# Minibinder variants against an archaeal CBS domain-containing protein

The target is a CBS domain-containing protein from Archaea.

Target sequence: MRNMVPTRTKKRSAASKSATNDVRRITCGLVMSKAHAVADSASVFDIVHAITEHDWDHIFIVDVDGVPMGRIHAVDVLKIIARKSVNRNVAWMHATPATQLIFMPPLSVRASTPLLKAGALMLVHDLNQLPVVDTDGVLLGVVSHSTMSRHLPRFLL

Starting binder, the first incumbent: MRDGLAVLLLAIVEKISDSSPEDAVIELMRDLFADDDDFPPNYSAEEKARIYRRLYARLRRLRRR

Folding the sequences together gives this model.
Amino acid sequence: MRNMVPTRTKKRSAASKSATNDVRRITCGLVMSKAHAVADSASVFDIVHAITEHDWDHIFIVDVDGVPMGRIHAVDVLKIIARKSVNRNVAWMHATPATQLIFMPPLSVRASTPLLKAGALMLVHDLNQLPVVDTDGVLLGVVSHSTMSRHLPRFLL
Amino acid sequence: MRDGLAVLLLAIVEKISDSSPEDAVIELMRDLFADDDDFPPNYSAEEKARIYRRLYARLRRLRRR
């Protein structure tokens, strides 16, 4: 019988530092969810239809190149429809461009942005999600609080 | 809801750092602002400093609970 004991010197926190490197290497592009969008030619009707048919709570408006022009939350659509206007019926919804519901492009991150950085940005700006864009600004996907809760807790185990 | 994300981020940083919990938050902040990687929109040095102070204060409040 023989004993084979390989001699190894292990650093005290090597596993902890490896976990640090692993979590910092998670990028938004690796973990993003599908984004939901309509073209800038869409009407308010198209927004309401898409949200209600798919049970979405938000949707992006993109230009002809796929670049986000704005984000609309489902609850805000209801508030706009409820405003006093000359015409709040289905005809008004068809006639009203969805772009009238947006004011500025959303804050975004890149596919290469570390997920931890995206989380910090969501905290600072009180955002529930961020669009992920490519180098040309084209919408690729979305990261959210649920993205964080899906991919980060394993590093606590 | 917003506290949930802050708790998660703080726990991860404290788990993977050899430093004290307060120093771990400082390390996270330094890593987030260490390079010229995209901060879409591009933030000025003043805006980055404001974000740093706001995030640090928020995470420090959670440590006191």

Every structure and every outcome on this page is computed; no affinity has been measured, so "better" and "worse" refer to predicted binding only.

## 1. Leu8 to Tyr, Leu32 to Trp, Tyr43 to Thr

This variant carries three replacements in the binder. Leu8, on helix 1, lies against the target's Met148, Leu152 and Pro153. Leu32, on helix 2, covers Leu116 and Lys117 of the target, and Tyr43, in a loop, hydrogen-bonds to the target's His125.

For the triple variant, predicted affinity for the target falls relative to the incumbent, which stays in place. The model settles on no reliable placement for the variant, so its new contacts cannot be read. One plausible reason is size, since Tyr and Trp are both bulkier than the leucines they replace, but the three changes are not separated.

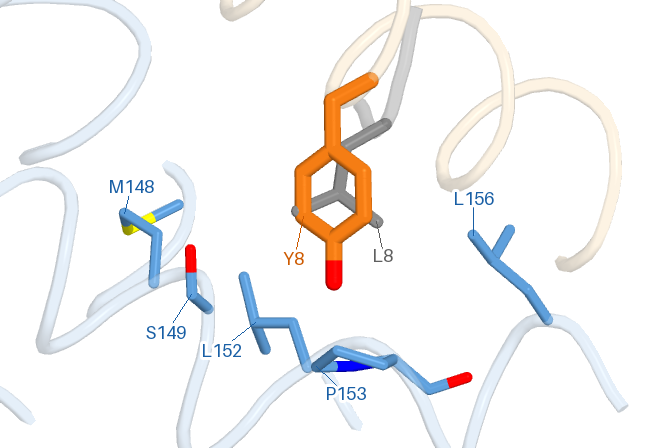
Close-up of Leu8 to Tyr, with the old side chain in gray, the new one in orange and target residues Met148, Ser149, Leu152, Pro153 and Leu156 in blue. In every panel, a dashed line is a polar contact in that particular model; the text counts only contacts that most of the models share.

## 2. Ala11 to Arg

Ala11 sits on helix 1 of the binder, where its small side chain meets the target's Leu156.

The binder is altered by this single replacement, and its predicted grip on the target is kept about as it was. The incumbent stays. Arg11 still rests against Leu156. Probably the long, partly greasy stem of Arg can stand in for Ala here, with its charge neither helping nor hurting much.

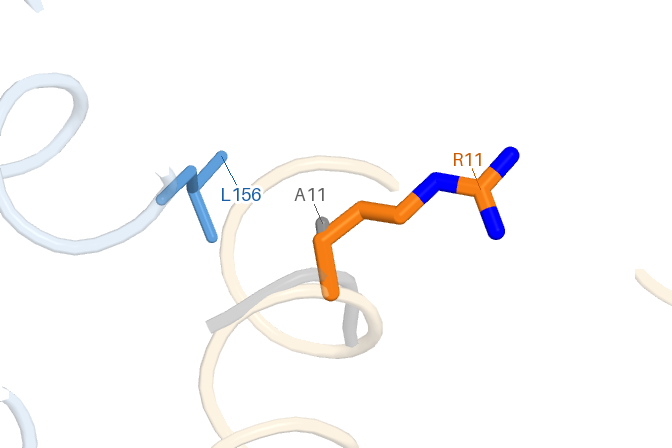
Close-up of Ala11 to Arg, with target residue Leu156.

## 3. Ile16 to Ser

Ile16, near the end of helix 1, sets a greasy side chain against Thr20 and Val23 of the target.

Status of Ile16 to Ser: predicted affinity is roughly retained from the incumbent, which is kept. Ser16 still touches Thr20, loses Val23 and gains a hydrogen bond to the target's Arg24. Elsewhere, the binder's Arg2 drops its contact with the target's Asp126. The likely reading is a trade, with a new polar link offsetting lost hydrophobic contact.

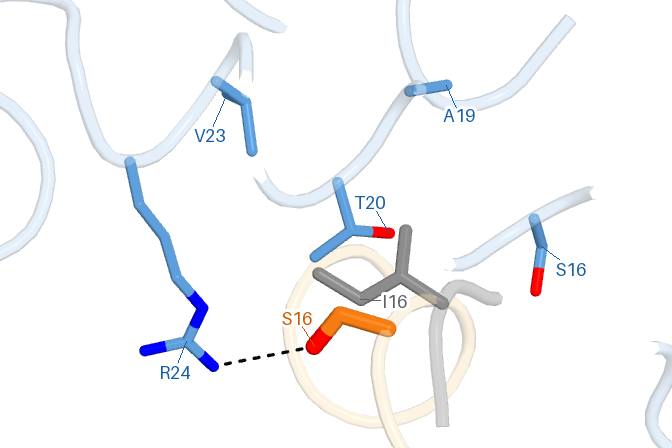
Close-up of Ile16 to Ser, with target residues Ser16, Ala19, Thr20, Val23 and Arg24.

## 4. Asp37 to Ile, Pro40 to Ser, Tyr43 to Leu

All three replacements fall in the binder's loop between helices 2 and 3. Asp37 only grazes the target's Lys117. Pro40 lies against the target's Ser108 and Val109, while Tyr43 hydrogen-bonds to its His125.

Binding verdict for the three together in the binder: worsened, by prediction. The incumbent stays. Ile37 still only grazes Lys117, and neither Ser40 nor Leu43 holds a lasting contact. The neighboring Pro41 also leaves the target's Leu107. Leu has no polar group in its side chain to replace the hydrogen bond of Tyr43, which may contribute, though the shares of the three changes are unknown.

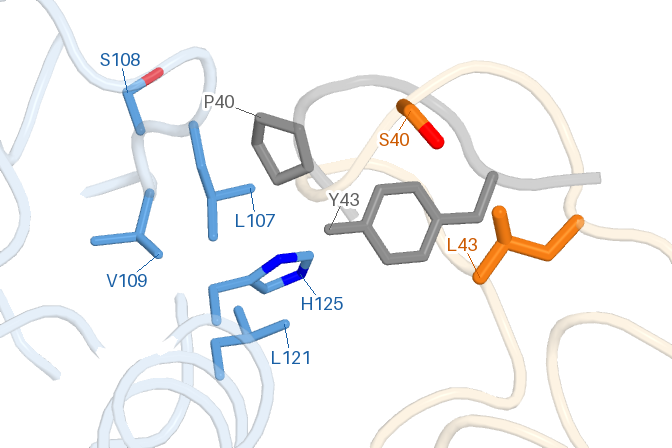
Close-up of Pro40 to Ser and Tyr43 to Leu, with target residues Leu107, Ser108, Val109, Leu121 and His125.

## 5. Arg2 to His, Asp38 to Asn

Arg2, at the start of helix 1, lies against the target's Asp126. Asp38, in the loop after helix 2, has only marginal contact with Arg110 and Lys117 of the target.

For this double variant, predicted affinity for the target rises relative to the incumbent, and it becomes the new incumbent. The binder settles into a shifted pose. His2 has no lasting contact, but Asn38 hydrogen-bonds to Lys117, covers Leu121 and makes a backbone hydrogen bond to His125. The binder's Lys15 gains Thr20 and a hydrogen bond to the backbone of Phe155, and Phe33 reaches Val124. Against that, the salt bridge from Asp31 to the target's Arg24 is lost. The contacts gained around neutral, polar Asn38 are the likelier source of the gain, but His2 arrives with it and cannot be ruled out.

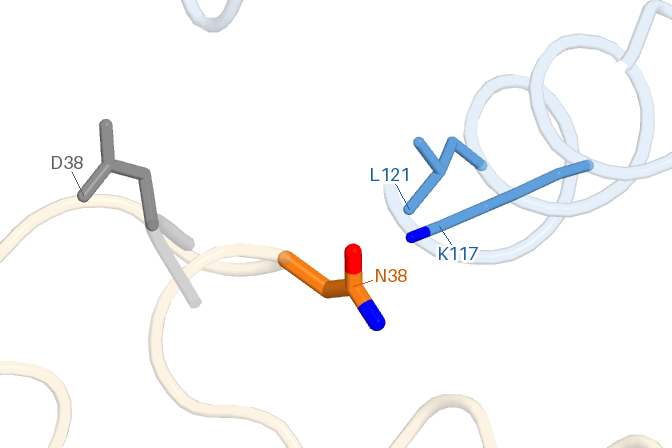
Close-up of Asp38 to Asn, the old binder laid onto the new pose, with target residues Lys117 and Leu121.

## 6. Leu32 to Ile

In the shifted pose, Leu32 on helix 2 touches Ala120 and Val124 of the target.

The binder is altered by this one replacement, and its predicted grip on the target is thereby tightened. The variant is the new incumbent. Ile32 keeps both contacts and adds Lys117 and Leu121, while the binder's Leu5 loses Gly119. Leu and Ile are equally greasy and alike in size, so the difference in side-chain shape is the probable reason.

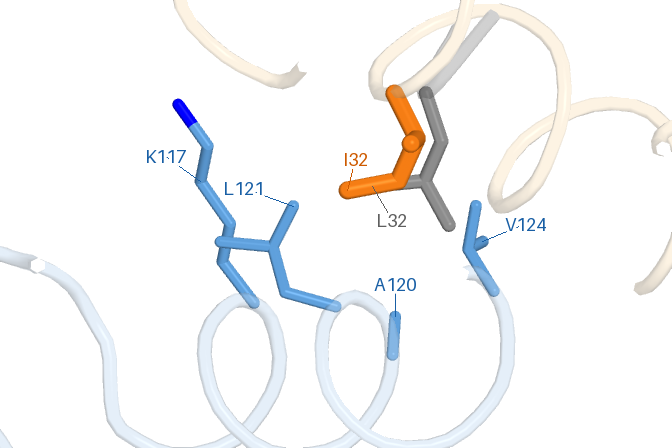
Close-up of Leu32 to Ile, with target residues Lys117, Ala120, Leu121 and Val124.

## 7. Ala6 to Arg, Asn38 to Asp

Ala6, on helix 1, meets the target's Leu123. Asn38 holds the Lys117, Leu121 and His125 contacts described above, and this replacement returns it to the starting residue.

Status of the pair: predicted affinity is greatly diminished versus the incumbent, which stays. Arg6 still touches Leu123, but Asp38 now meets only the target's Thr113. Ile32 loses Leu121, and both Phe33 and Phe39 lose Val124. New salt bridges, from Asp31 to the target's Arg24 and from Arg58 to its Asp126, do not rescue the prediction. The lost Asn38 contacts are a reasonable suspect, but so is a bulky charge at position 6.

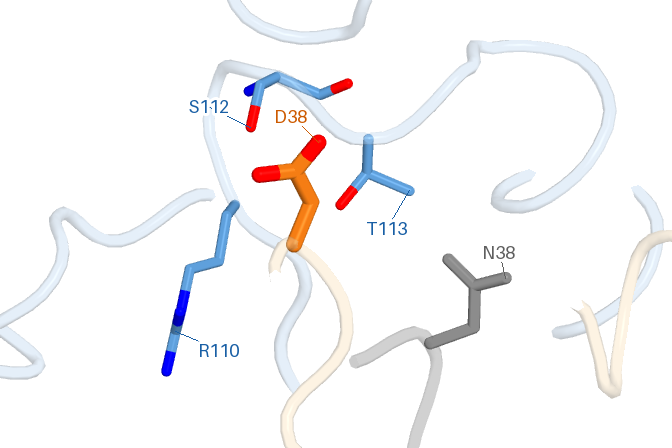
Close-up of Asn38 to Asp, the old binder laid onto the new pose, with target residues Arg110, Ser112 and Thr113.

## 8. Leu5 to Phe, Ile32 to Met, Phe39 to Ser

Leu5, on helix 1, sits among Met122, Leu123, His145 and Met148 of the target. Ile32 covers Lys117, Ala120, Leu121 and Val124, and Phe39, in the loop, lies against Val124 and His125.

Binding verdict for this trio in the binder: worsened, by prediction, so the incumbent stays. Phe5 keeps its neighbors and adds Gly119. Met32 retains only Ala120 and Leu121, and Ser39 swaps its ring contacts for a backbone hydrogen bond to Lys117. The pose shifts, and Phe33 leaves Val124. The loss of greasy surface at positions 32 and 39 fits the result, without showing which matters more.

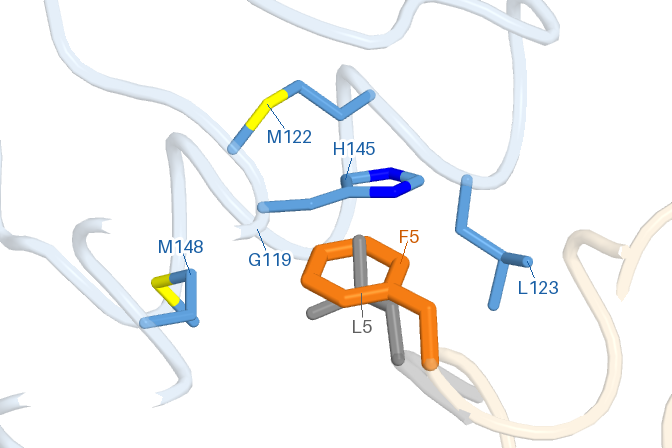
Close-up of Leu5 to Phe, with target residues Gly119, Met122, Leu123, His145 and Met148.

## 9. Leu5 to Phe, Pro40 to Leu

The same replacement at position 5 returns, now beside one at Pro40, which has only slight contact with the target's His125.

For this double variant, predicted affinity for the target falls far below the incumbent's, and the incumbent stays. Phe5 again adds Gly119 to its old contacts, and Leu40 gains Leu121. Meanwhile Ala6 loses Leu123, and Ile32 loses Lys117 and Leu121. The new residues touch more of the target, yet the prediction drops; perhaps their bulk disturbs their neighbors.

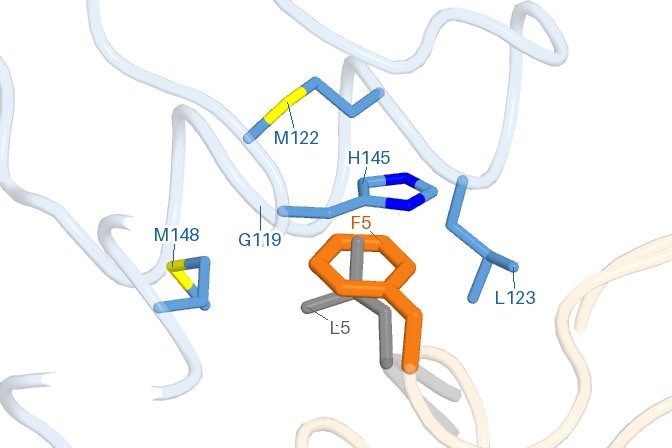
Close-up of Leu5 to Phe in the variant that also carries Pro40 to Leu, with target residues Gly119, Met122, Leu123, His145 and Met148.

## 10. Pro40 to Asn

Here Pro40 changes alone, starting from the same slight contact with His125.

The binder is altered by this replacement, and its predicted grip on the target is loosened. The incumbent stays. Asn40 has no lasting contact and the pose shifts. His2 gains the target's Asp126, Leu127 and a hydrogen bond to His145, but Ile12 loses Leu116, Lys15 loses Thr20 and Ile32 loses Leu121. Pro40 touches too little for its own contacts to explain the drop; its stiffness may help to hold the loop.

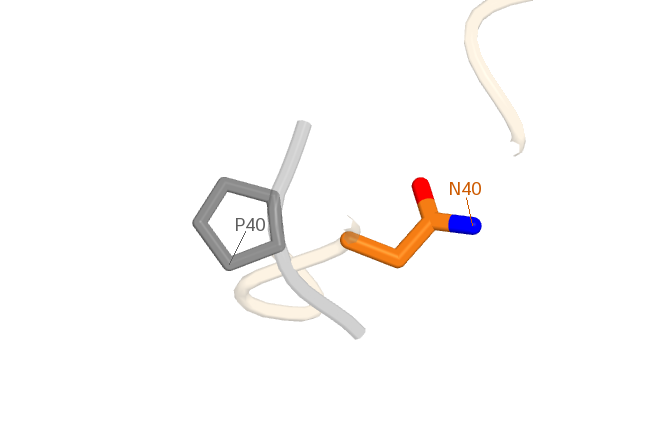
Close-up of Pro40 to Asn, the old binder laid onto the new pose, with no target residue close enough to be drawn.

## 11. Phe39 to Ile

Phe39 is replaced on its own, giving up an aromatic ring that lies against Val124 and His125 of the target.

Status of Phe39 to Ile: predicted affinity is diminished versus the incumbent, which is kept. Ile39 meets Ser108 instead, in a shifted pose. Tyr43 regains its hydrogen bond to His125 and Arg54 gains one to the backbone of Val124, but Lys15, Ile32 and Phe33 lose Thr20, Lys117 and Val124 respectively. Ile is greasy but smaller and not aromatic, so it probably cannot fill the place of the ring.

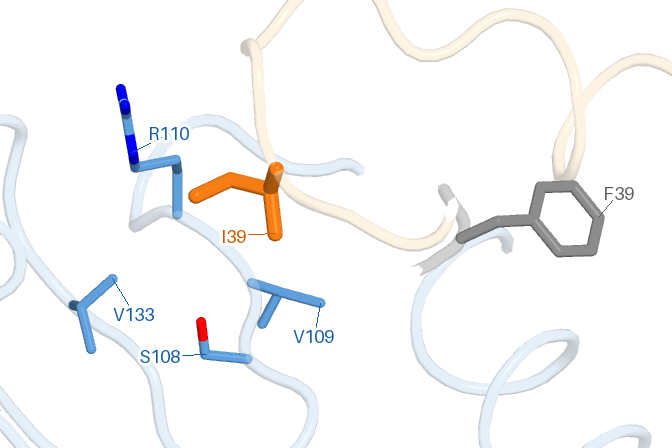
Close-up of Phe39 to Ile, the old binder laid onto the new pose, with target residues Ser108, Val109, Arg110 and Val133.

## 12. Leu8 to Met

Leu8 still lies against Met148, Leu152 and Pro153, a greasy patch of the target.

Binding verdict for Leu8 to Met in the binder: about steady, by prediction. The incumbent stays. Met8 touches the same three residues. Both side chains are hydrophobic and similar in size, which probably makes them interchangeable here.

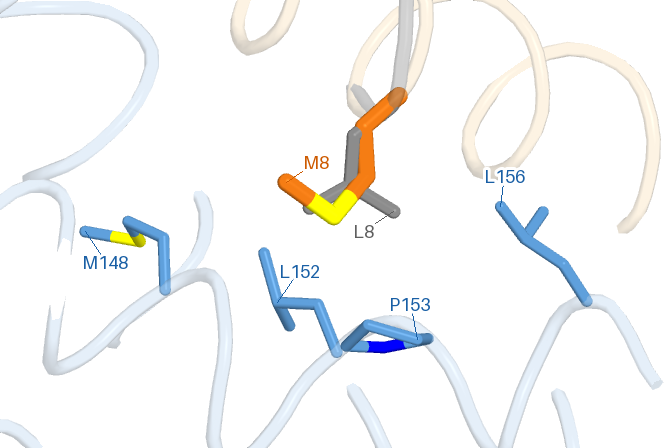
Close-up of Leu8 to Met, with target residues Met148, Leu152, Pro153 and Leu156.

## 13. Ile16 to Ser, Asp37 to Glu, Leu55 to Glu

Ile16 now touches Thr20, Val23 and Arg24 of the target. Asp37 grazes Leu107, and Leu55, on helix 3, lies against Val124.

For this triple variant, predicted affinity for the target falls relative to the incumbent, which stays. Ser16 keeps only a hydrogen bond to Arg24, Glu37 still grazes Leu107, and Glu55 remains against Val124. Leu5 loses Met122 and Lys15 loses Thr20. A charged Glu beside greasy Val124 is a likely weakness, but the variant does not isolate it.

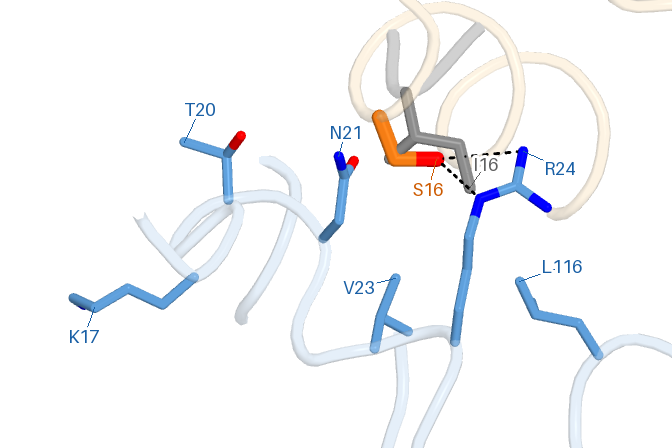
Close-up of Ile16 to Ser, with target residues Lys17, Thr20, Asn21, Val23, Arg24 and Leu116.

## 14. Leu9 to Ile, Lys15 to His, Asp35 to Arg

Leu9, on helix 1, covers Gly119 and Leu123 of the target. Lys15, further along, touches Thr20 and hydrogen-bonds to the backbone of Phe155. Asp35, in the loop after helix 2, makes slight contact with Lys117.

The binder is altered by all three replacements, and its predicted grip on the target is greatly loosened. The incumbent stays. The model gives no trustworthy placement, so no new contacts can be described. Arg35 would bring positive charge towards the target's Lys117, one possible cause among three.

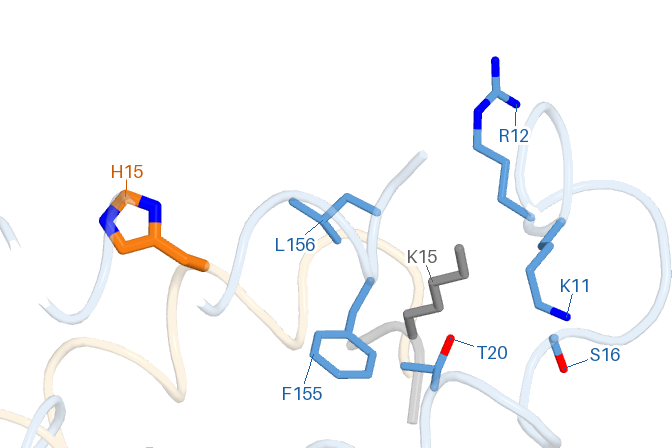
Close-up of Lys15 to His, the variant laid onto the earlier design's pose, with target residues Lys11, Arg12, Ser16, Thr20, Phe155 and Leu156.

## 15. Gly4 to Ala, Ile16 to Tyr, Asp18 to Gly

Gly4, on helix 1, has no lasting contact with the target. Ile16 touches Thr20, Val23 and Arg24, and Asp18, just past the helix, forms a salt bridge with the target's Lys17.

Status of this triple variant: predicted affinity is diminished versus the incumbent, which stays. Ala4 and Gly18 hold nothing. Tyr16 meets Val23 and Phe155 and hydrogen-bonds to the latter's backbone. The pose shifts, with Leu9 leaving Leu123, Lys15 leaving Thr20 and Ile32 leaving Lys117. Gly has no side chain with which to replace the salt bridge, a plausible part of the loss.

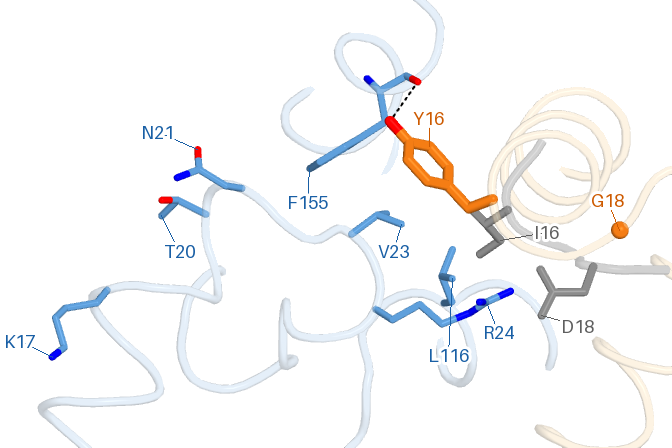
Close-up of Ile16 to Tyr and Asp18 to Gly, with target residues Lys17, Thr20, Asn21, Val23, Arg24, Leu116 and Phe155.

## 16. Met1 to Ser, Ile16 to Leu, Asp37 to Asn

Met1, at the binder's start, has no lasting contact. Ile16 holds Thr20, Val23 and Arg24 of the target, and Asp37 grazes Leu107.

Binding verdict for the three together in the binder: improved, by prediction, and the variant becomes the new incumbent. Leu16 keeps its contacts and adds Asn21. Ser1 grazes His145, Asn37 still grazes Leu107, and the neighboring His2 gains Asp126, Leu127 and a hydrogen bond to His145. Leu16 stays greasy where the target offers Val23, which may help, but credit cannot be divided among the three.

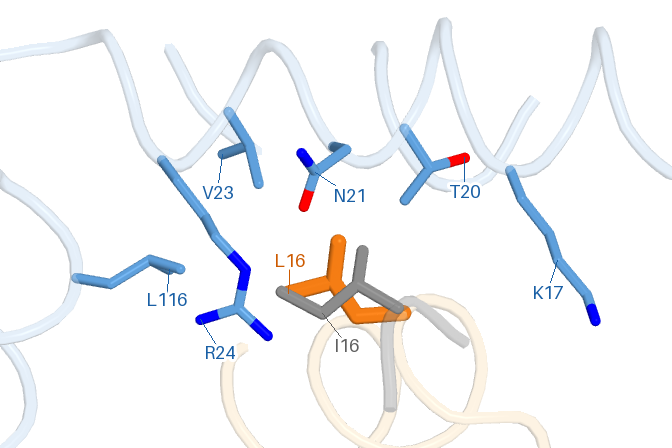
Close-up of Ile16 to Leu, with target residues Lys17, Thr20, Asn21, Val23, Arg24 and Leu116.

## 17. Leu5 to Phe, Phe39 to Leu

Leu5 now touches Gly119 as well as Met122, Leu123, His145 and Met148 of the target. Phe39 lies against Val124 and His125.

For this double variant, predicted affinity for the target falls far below the incumbent's, and the incumbent stays. Phe5 touches exactly what Leu5 did, while Leu39 meets only Val109. His2 loses its hydrogen bond to His145, Ala6 loses Leu123 and Ile32 loses Lys117. The missing aromatic ring at position 39 is the more visible change, though Phe5 may also contribute.

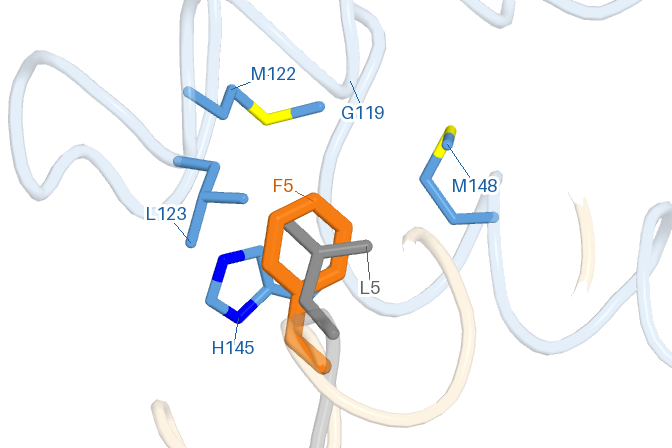
Close-up of Leu5 to Phe in the variant that also carries Phe39 to Leu, with target residues Gly119, Met122, Leu123, His145 and Met148.

## 18. His2 to Arg, Asp3 to Glu, Pro40 to Asn

His2 hydrogen-bonds to the target's Asp126 and His145 and also touches Leu127 and Asn128. Its neighbor Asp3 has no lasting contact, and Pro40 makes slight contact with His125.

The binder is altered by these three replacements, and its predicted grip on the target is greatly loosened. The incumbent stays. Arg2 forms a salt bridge with Asp126 but loses the other three residues, Glu3 holds nothing and Asn40 grazes Ser108. The pose shifts, and Asn38 loses its hydrogen bond to Lys117. One salt bridge probably does not repay the wider set of contacts lost, though Asn40 is also involved.

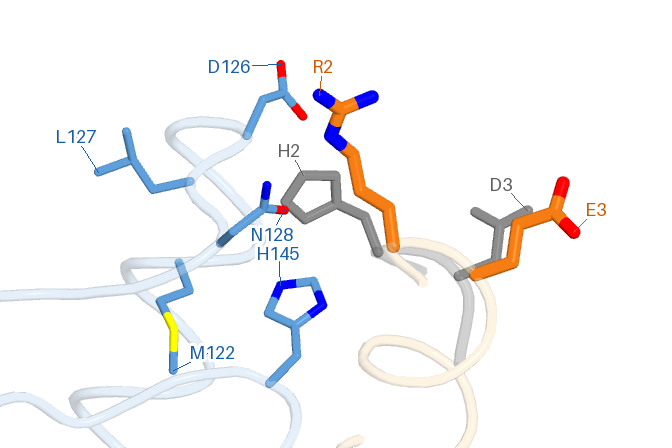
Close-up of His2 to Arg and Asp3 to Glu, with target residues Met122, Asp126, Leu127, Asn128 and His145.

## 19. Phe39 to Val, Arg58 to Glu

Phe39 lies against Val124 and His125 of the target, while Arg58, on helix 3, has no lasting contact.

Status of this pair: predicted affinity is greatly diminished versus the incumbent, which stays. Val39 meets Val109 instead, and Glu58 touches nothing. In the shifted pose, His2 loses its hydrogen bond to His145, and Ile32 loses Lys117 and Leu121. Val is smaller than Phe and has no ring, a likely reason, although the charge reversal at position 58 is not excluded.

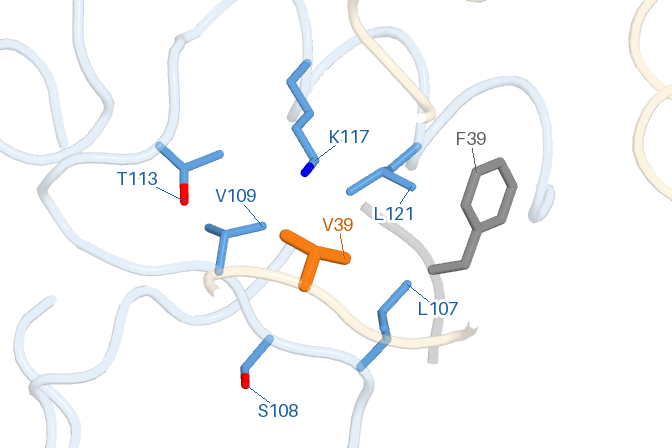
Close-up of Phe39 to Val, the old binder laid onto the new pose, with target residues Leu107, Ser108, Val109, Thr113, Lys117 and Leu121.

## The final design

The last incumbent, from variant 16, is the best design overall, and its predicted binding is far better than that of the starting binder. It differs by six replacements: Met1 to Ser, Arg2 to His, Ile16 to Leu, Leu32 to Ile, Asp37 to Asn and Asp38 to Asn.

Final binder: SHDGLAVLLLAIVEKLSDSSPEDAVIELMRDIFADDNNFPPNYSAEEKARIYRRLYARLRRLRRR

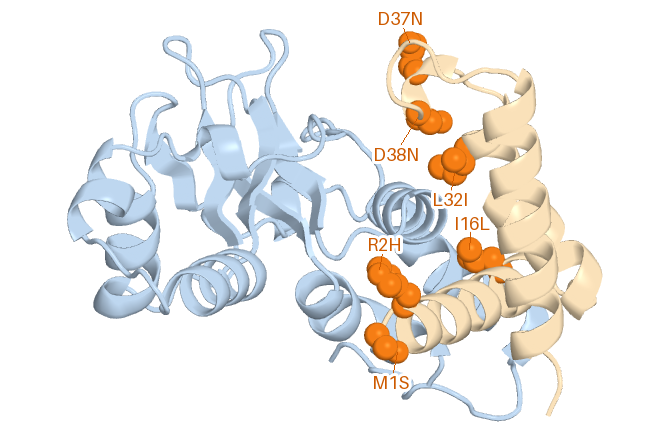
The whole final complex, with the target in pale blue, the binder in pale orange and the side chains that differ from the start as orange spheres.

## What this target wants from a binder

The predictions favor a greasy face on helix 1. Leu5, Leu8, Leu9 and Ile12 cover target residues such as Leu123, Met148 and Leu152. Met serves about as well as Leu at position 8, whereas Phe at position 5 appears only in losing combinations and is best treated with caution. Position 11 is tolerant, accepting Arg as readily as Ala. At position 16, Leu belongs to a winning trio; Ser alone is neutral in the starting design, and Ser and Tyr both sit in later losing combinations.

Helix 2 and the loop after it need closer matching. Ile at position 32 is the clearest gain, because it is tested alone. Phe39 looks hard to replace: Ile alone is worse, and Ser, Leu and Val all occur in losing variants. Pro40 is also worth keeping, since Asn alone weakens the prediction despite the small contact that Pro makes.

Polar groups pay where they meet a partner. Asn38 reaches Lys117 and His125, and His2 reaches Asp126 and His145; both arrive together in a winning variant, and reversing either one, alongside other changes, goes with a large predicted loss. Lys15 and Asp18 also hold polar contacts, with the Phe155 to Leu157 backbone and with Lys17, and the variants that replace them do worse, though never in isolation.

What to avoid is judging a replacement by its own contacts alone. Several variants gain a salt bridge or a hydrogen bond and are still predicted to bind less well, often as Ile32, Phe33 or Lys15 lose their hold elsewhere.